The target, a VRR-NUC domain protein from Xylanimonas: MNRDQYVAAVAKDMTERALQSQVEALMRETGWMFFHPADNRPNARGRVQSITAGYPDLHGVRRDREIYIELKRQNGRVSDAQKTWLHALEALGHEVHVFRPDDLLSGRILAALTGRITTETKD

The starting binder, a nanobody (VHH): QVQLVESGGGLVQAEGSLRLSCLVSGDPFFTYPLGWYRQAPGKQREFVARIGNVGTTKYADSVRGRFTISKDNSKKTLYLQMGSLQPEDTAVYYCRLEGGGGYWGQGTQVTVSS

Predicted complex (target, then binder):
Amino acid sequence: MNRDQYVAAVAKDMTERALQSQVEALMRETGWMFFHPADNRPNARGRVQSITAGYPDLHGVRRDREIYIELKRQNGRVSDAQKTWLHALEALGHEVHVFRPDDLLSGRILAALTGRITTETKD
Amino acid sequence: QVQLVESGGGLVQAEGSLRLSCLVSGDPFFTYPLGWYRQAPGKQREFVARIGNVGTTKYADSVRGRFTISKDNSKKTLYLQMGSLQPEDTAVYYCRLEGGGGYWGQGTQVTVSS
């Protein structure tokens, strides 16, 4: 198995929960405060605390940036509700991403968390 | 490390159409917004269009309704479909990756004759 085949196999098998744990660790290491608004797991009686459908998985802030992150398994679909939220946030000028395991393994997530995005509108 | 290569420029008559392409090498294609800019002789480089990470588009007023920005993730290619071209659209067109301090292509000349 060459490096590319190995990376692809690891990415395909990574759960969203594992990806989230890794992304949160990277956010802590790179100086982000963040919030995970997921509370969709059933309680002991099977009741689910509802949140707004499709809201992004992570909201991060840093002195000079605010970021919204949707996390997916490598082949996971972004739902229509999720797309609606992400497009609305991006249209308002917020920085948004959809990240998958291959973005973690390639270093693209770390690059995004440490990099600068041009936010000026005078084009 | 990151290369952006524009193509599709050329000479076209007014009211004509062109489609510009920008091939982005490497992983940053998926991480940052992508944009088109242009520079006419004797003028400063100006914004034309941008497509965000999740597909949200923005256009300069001067091109809205005539130009369409899009991308093909499988080909790591950014596009600009330009229609109803006018002589004032004559410029060198540059693609840009909008992160990590910004990366520019070398540009492709578009010339619109009257």
């Amino acid at each position: 198995m060459n490096r590319d085949q190995y990376v692809a196999a690891v990415a395909k098998d990574m759960t969203e929960r594992a990806l989230q744990s890794q992304v949160e660790a990277l956010m802590r290491e790179t100086g982000w405060m963040f919030f995970h608004p997921a509370d969709n797991r059933p309680n002991a009686r099977g009741r689910v605390q509802s949140i707004t459908a499709g809201y992004p998985d992570l909201h991060g802030v840093r002195r000079d940036r605010e970021i919204y992150i949707e996390l997916k398994r490598q082949n996971g679909r972004v739902s229509d509700a999720q797309k609606t939220w992400l497009h609305a946030l991006e249209a308002l000028g917020h920085e948004v991403h959809v990240f998958r395991p291959d973005d973690l393994l390639s270093g693209r997530i770390l690059a995004a968390l440490t990099g600068r995005i041009t936010t000026e509108t005078k084009d | 490390q990151v290369q952006l290569v524009e193509s599709g420029g050329g000479l076209v008559q007014a009211e004509g159409s062109l489609r510009l392409s920008c091939l982005v090498s490497g992983d940053p294609f998926f991480t940052y917004p992508l944009g088109w800019y242009r520079q006419a002789p004797g003028k400063q480089r100006e914004f034309v269009a941008r497509i965000g990470n999740v597909g949200t588009t923005k256009y300069a007023d001067s091109v809205r309704g005539r130009f369409t920005i899009s991308k093909d993730n499988s080909k790591k290619t950014l596009y600009l479909q330009m229609g109803s071209l006018q002589p004032e659209d004559t410029a060198v067109y540059y693609c840009r990756l909008e992160g990590g301090g910004g990366y520019w292509g070398q540009g492709t000349q578009v010339t619109v004759s009257s």

The site spanned two helices, a strand and a loop of the target. The binder's CDR1 lay against target Arg108 and Ala112, CDR2 met His87, Glu90 and the strand at His97, and CDR3 reached the loop around Arg116. Numbering is sequential along each chain and follows no antibody scheme. All structures and binding changes here were computed, and none was checked by experiment.

## Variant 1: Asn53Val and Gly100Asp

Asn53Val in CDR2 and Gly100Asp in CDR3 were together predicted to stabilize the complex, and both were kept. Val53 traded hydrogen bonds to target Val96 and His97 for packing against the His97 ring, while retaining its backbone bond to Glu90. Asp100 lost glycine's backbone bond to target Arg116. Nonpolar packing may suit this spot, but neither mutation was tested alone.

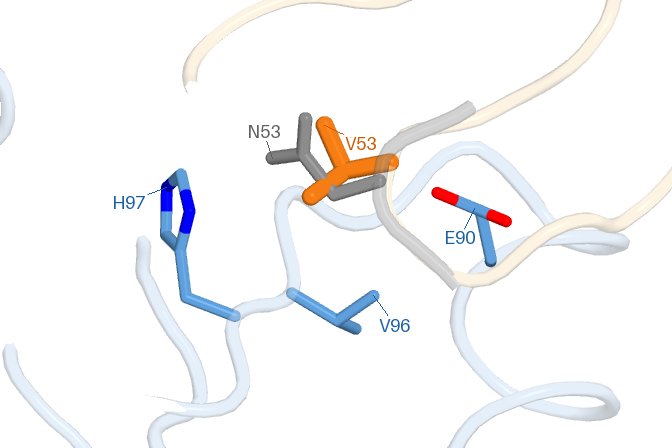
Asn53Val with target Glu90, Val96 and His97, showing the old side chain in gray, the new in orange and target residues in blue. These views use one predicted model apiece and draw its polar contacts as dashes; the discussion ignores those that don't recur across predictions.

## Variant 2: Thr31Leu

Thr31Leu in CDR1 was predicted to be advantageous and was carried forward. Threonine had rested against target Ala112, whereas leucine lay against Arg108. Arginine has a hydrocarbon stem beneath its charged tip, which may have offered the longer, nonpolar leucine a useful surface.

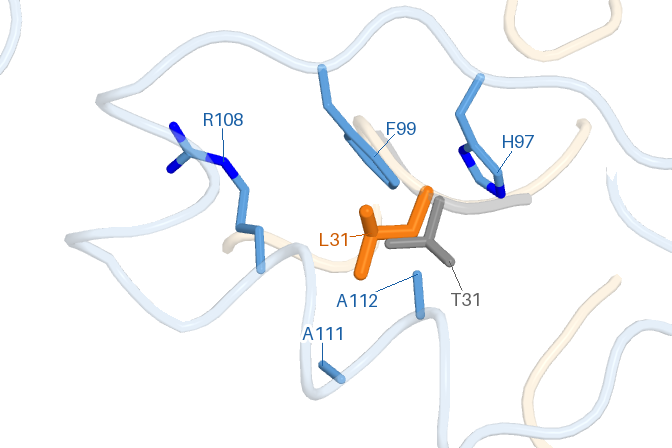
Thr31Leu with target Arg108 and Ala112.

## Variant 3: Leu31Asn and Glu98Asp

Combining Leu31Asn with Glu98Asp in CDR3 was predicted to stabilize the complex further, making this the best design so far. Asn31 fitted against target His97 and Ala112 and hydrogen-bonded to the Arg108 backbone, while binder Val54 also gained contact with His97. Binder residue 98 went from marginal contact to nothing steady, and binder Thr56 lost a hydrogen bond to target His87. The asparagine contacts are a plausible explanation, though Asp98 may have contributed.

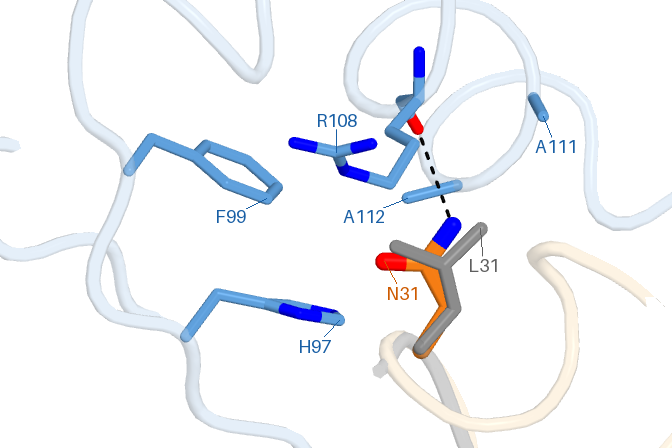
Leu31Asn with target His97, Arg108 and Ala112.

## Variant 4: Asn31Ser

Asn31Ser was predicted to be highly damaging, so asparagine stayed. Serine only grazed target His97, Arg108 and Ala112, and binder Val54 lost its His97 contact. Although polar, serine was probably too short to reproduce asparagine's hydrogen bond and packing.

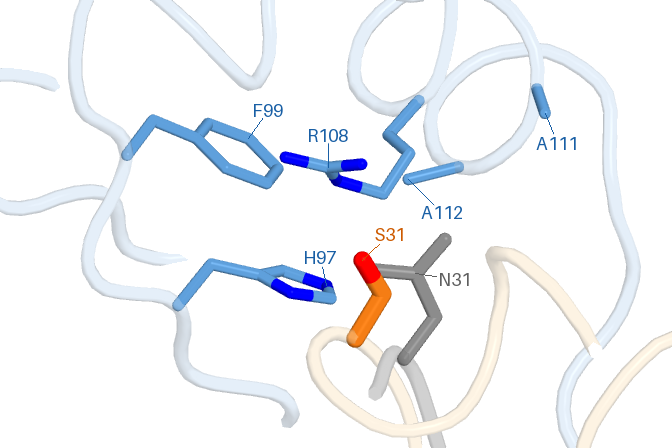
Asn31Ser with target His97, Arg108 and Ala112.

## Variant 5: Val54Phe

A large destabilization was predicted for Val54Phe in CDR2, and it was dropped. Valine had nestled among target Leu86, His87, Glu90, Val96 and His97. An aromatic ring may be too bulky for that space, but the variant gave no reliable bound structure to confirm this.

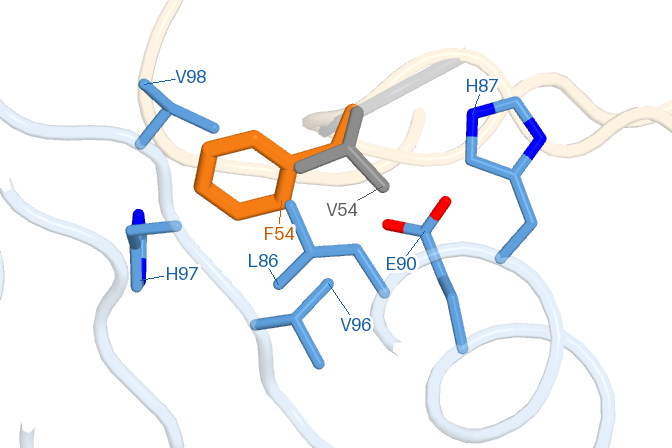
Val54Phe laid onto the earlier design's pose, with target Leu86, His87, Glu90 and Val96.

## Variant 6: Asp27Glu and Asn31Ala

The CDR1 pair Asp27Glu and Asn31Ala was predicted to be severely damaging and was discarded. The binder could not be placed with confidence. Alanine cannot make asparagine's side-chain hydrogen bond, and the longer glutamate might have disturbed Asp27's salt bridge to target Arg108.

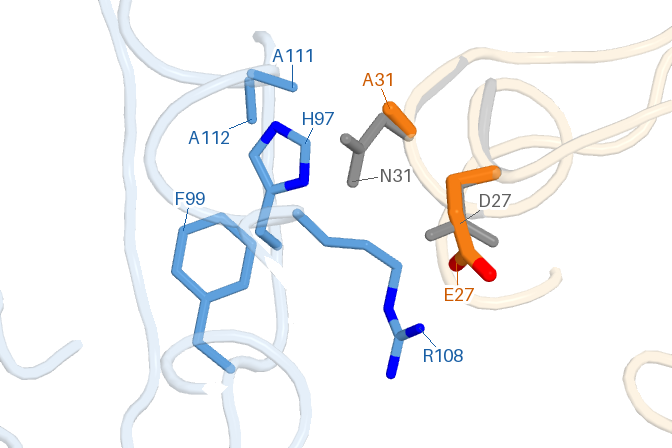
Asn31Ala and Asp27Glu laid onto the earlier design's pose, with target His97, Arg108 and Ala112.

## Variant 7: Asp27Ser and Tyr32Glu

Asp27Ser with Tyr32Glu, both in CDR1, was predicted to destabilize the complex greatly, and neither was kept. No dependable pose emerged. Serine removed the charge that had paired with target Arg108, while glutamate put a charge where tyrosine had covered nonpolar target Ile117. Either could have been costly.

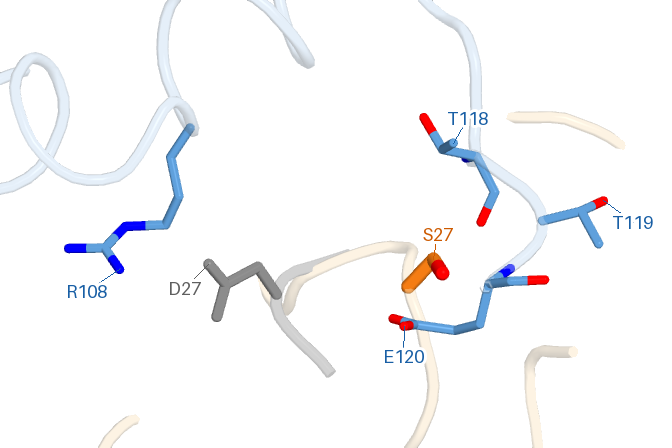
Asp27Ser laid onto the earlier design's pose, with target Arg108 and Glu120.

## Variant 8: Tyr32Trp and Val53Tyr

Tyr32Trp and Val53Tyr were predicted to be very damaging together and were set aside. Binder residue 32 moved from target Ile117 to Ala112, and Tyr53 added contact with target Glu95. The binder shifted, perhaps to accommodate the larger rings, and its Asn31 lost the hydrogen bond to the target's Arg108 backbone.

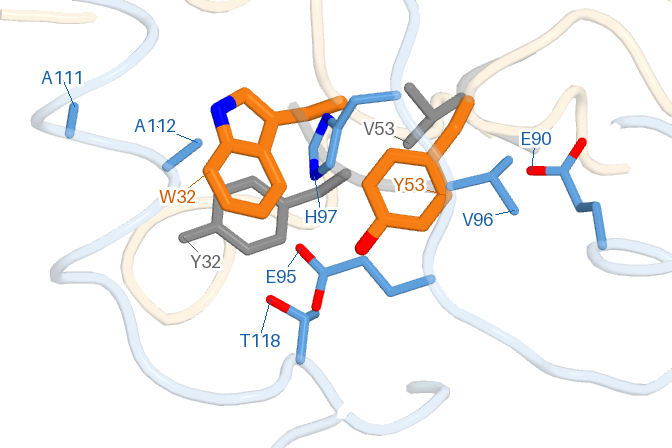
Val53Tyr and Tyr32Trp with target Glu95, His97 and Ala112.

## Variant 9: Asn31Gln and Val53Gln

Introducing Asn31Gln and Val53Gln was predicted to destabilize the complex strongly, so both were dropped. In a shifted pose, both glutamines hydrogen-bonded to target Arg116, and Gln53 also to His97. These bonds apparently did not make up for the lost packing and Arg108 backbone bond.

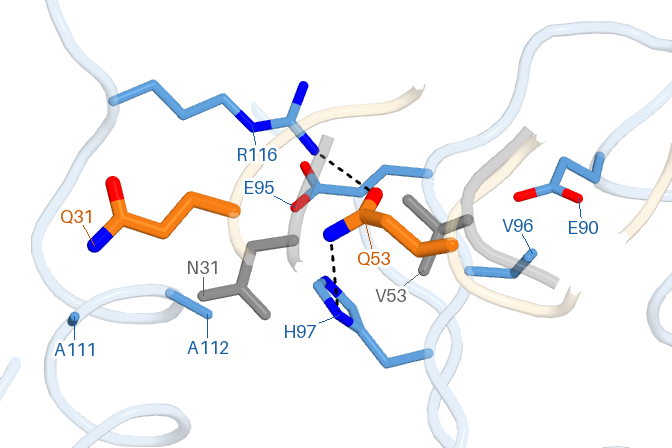
Asn31Gln and Val53Gln with target His97, Ala112 and Arg116.

## Variant 10: Gly52Thr

Gly52Thr in CDR2 was predicted to be highly damaging and was not retained. Glycine had only brushed target Glu90, and the variant had no trustworthy pose, so contacts explain little. The loop may need glycine's small size or backbone freedom.

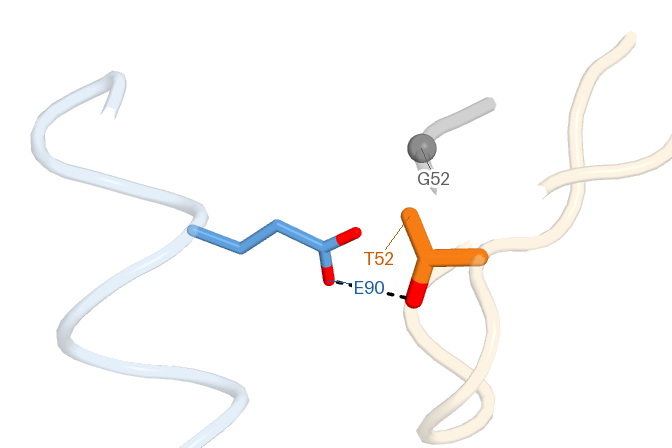
Gly52Thr with target Glu90.

## Variant 11: Asn31Thr

Restoring the starting residue through Asn31Thr was predicted to destabilize the complex sharply, and Asn31 remained. Threonine still touched target Ala112 but lacked the His97 packing and Arg108 backbone bond. Its branched side chain presumably could not position a polar group as asparagine did.

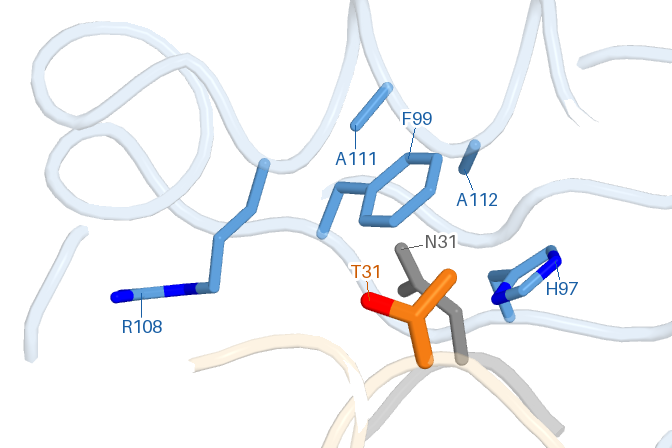
Asn31Thr with target His97, Arg108 and Ala112.

## Variant 12: Phe30Asp and Asp100Ile

Phe30Asp in CDR1 plus Asp100Ile in CDR3 was predicted to be severely damaging, and neither went forward. Phe30 had leaned against target Arg108, while Asp100 had scarcely met target Ile117. Losing the aromatic surface is a possible cause, but the pose was uncertain and the two effects cannot be separated.

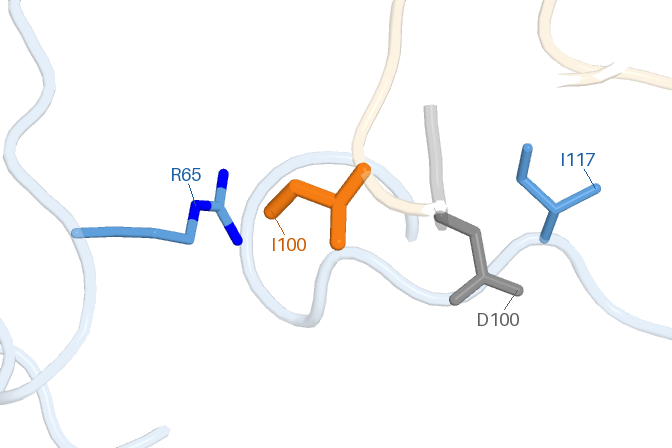
Asp100Ile laid onto the earlier design's pose, with target Arg65 and Ile117.

## Variant 13: Gly55Pro

For Gly55Pro in CDR2, the prediction was a major destabilization, so glycine stayed. It had made only glancing contact with target Glu90, and the variant could not be reliably placed. Proline restricts the backbone and may have distorted the turn between binder Val54 and Thr56.

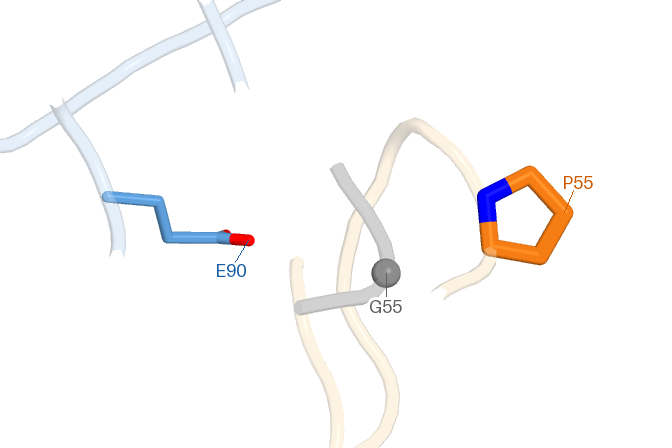
Gly55Pro with target Glu90.

## Variant 14: Asn31Ser and Val53Asn

Asn31Ser with Val53Asn was predicted to be very damaging and was discarded. Asn53 regained its hydrogen bond to the target's Val96 backbone, but neither mutated residue packed against target His97, and binder Asp27 lost its salt bridge. Ser31 had already fared badly alone, leaving the role of Asn53 unclear.

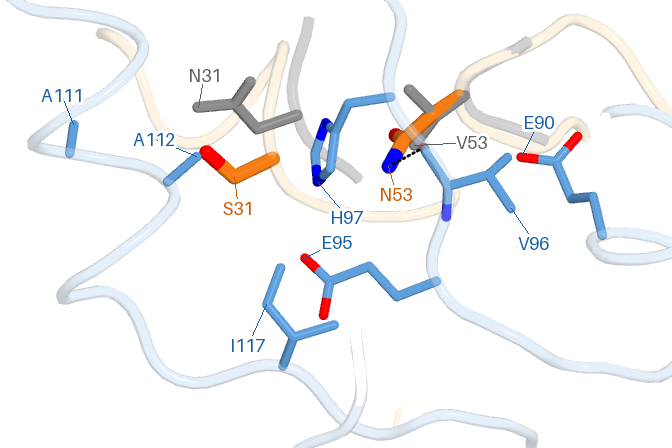
Asn31Ser and Val53Asn with target Val96, His97 and Ala112.

## Variant 15: Val54Lys

Val54Lys was predicted to destabilize the complex greatly and was rejected. No convincing bound arrangement was found. Like phenylalanine, lysine may be too large for valine's niche, and it would also bring a charge beside nonpolar target Leu86 and Val96.

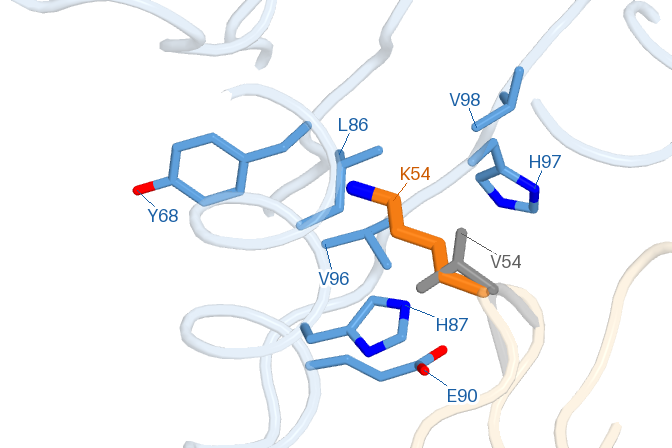
Val54Lys laid onto the earlier design's pose, with target Leu86, Glu90 and Val96.

## Variant 16: Pro28Tyr and Gly55Ser

Pro28Tyr in CDR1 and Gly55Ser in CDR2 were predicted to be damaging, though less severely, and were not kept. Tyr28 reached target Arg108 where proline had made no steady contact, while Ser55 stayed peripheral. Binder Phe30 and Val53 lost their packing against target Arg108 and His97, respectively. Binder Asn31 exchanged its bond to the Arg108 backbone for another to that residue, and Thr56 gained one to target His87. The losses seem to have outweighed the gains.

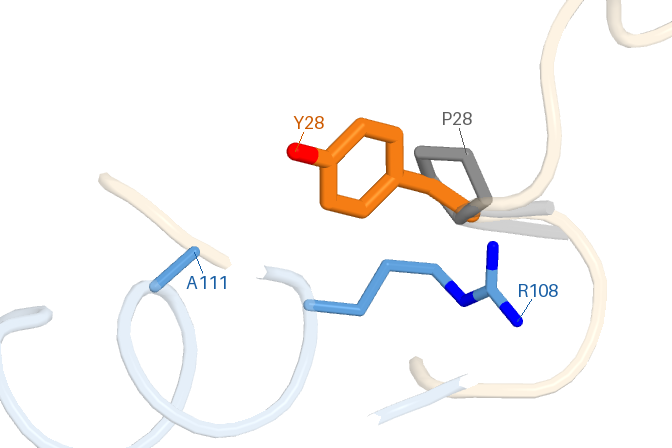
Pro28Tyr with target Arg108 and Ala111, the old binder laid onto the new pose.

## Variant 17: Phe30Ile and Leu97Ala

Pairing Phe30Ile with Leu97Ala in CDR3 was predicted to destabilize the complex strongly, and both were dropped. Ile30 still met target Arg108, and binder residue 97 made no steady contact in either form. CDR3 gained hydrogen bonds to target Arg116 and Thr118, while binder Val54 lost contact with target His97. These changes do not readily explain so large an effect.

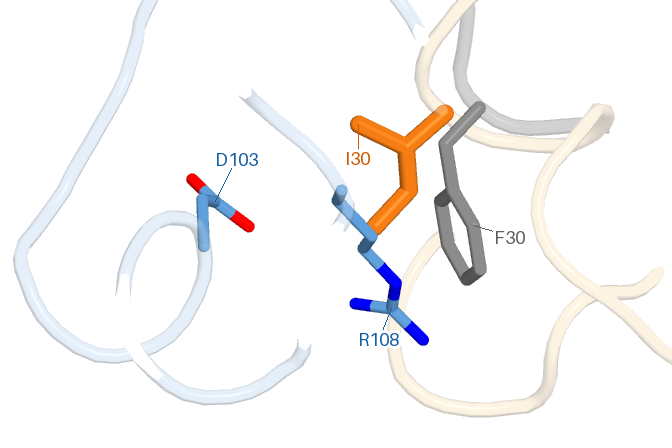
Phe30Ile with target Asp103 and Arg108.

## Variant 18: Asn31Tyr

Asn31Tyr was predicted to be highly damaging, leaving the best design so far unchanged. Tyrosine covered target His97, Ala111 and Ala112 but made no bond to the Arg108 backbone. Binder Val54 also lost its His97 contact, suggesting that the ring disturbed the neighboring fit.

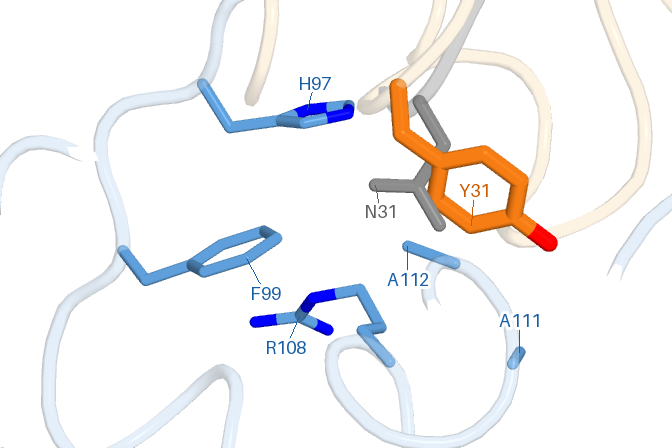
Asn31Tyr with target His97, Arg108, Ala111 and Ala112.

## What this target wants

The best design overall was variant 3: QVQLVESGGGLVQAEGSLRLSCLVSGDPFFNYPLGWYRQAPGKQREFVARIGVVGTTKYADSVRGRFTISKDNSKKTLYLQMGSLQPEDTAVYYCRLDGDGGYWGQGTQVTVSS

It carried Thr31Asn, Asn53Val, Glu98Asp and Gly100Asp and was predicted to form a much more stable complex than the starting nanobody. Confidence in its modelled interface was moderate.

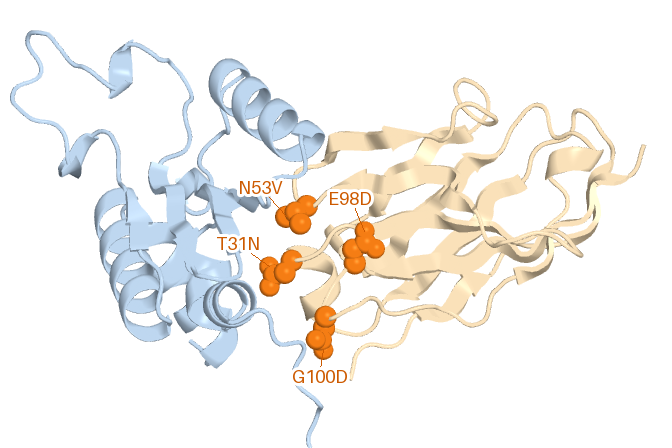
The final complex, with the target pale blue, the binder pale orange and side chains that differ from the start as orange spheres.

The predictions favored an interface carried by CDR1 and CDR2. In CDR1, that meant an acid at 27 and an aromatic ring at 30 against target Arg108, plus Tyr32 over target Ile117, although these positions were only changed in double mutations. The evidence was firmer at binder position 31, where asparagine combined packing with a hydrogen bond to the target backbone and outperformed serine, threonine and tyrosine.

In CDR2, the predictions favored compact nonpolar side chains at 53 and especially 54, beside target His97, with binder Thr56 and the loop backbone hydrogen-bonding to target Glu90. They argued against bulk or a long, charged side chain at 54, and against replacing the glycines at 52 and 55. New contacts that came at the expense of this arrangement around target His97 and Arg108 did not improve predicted binding.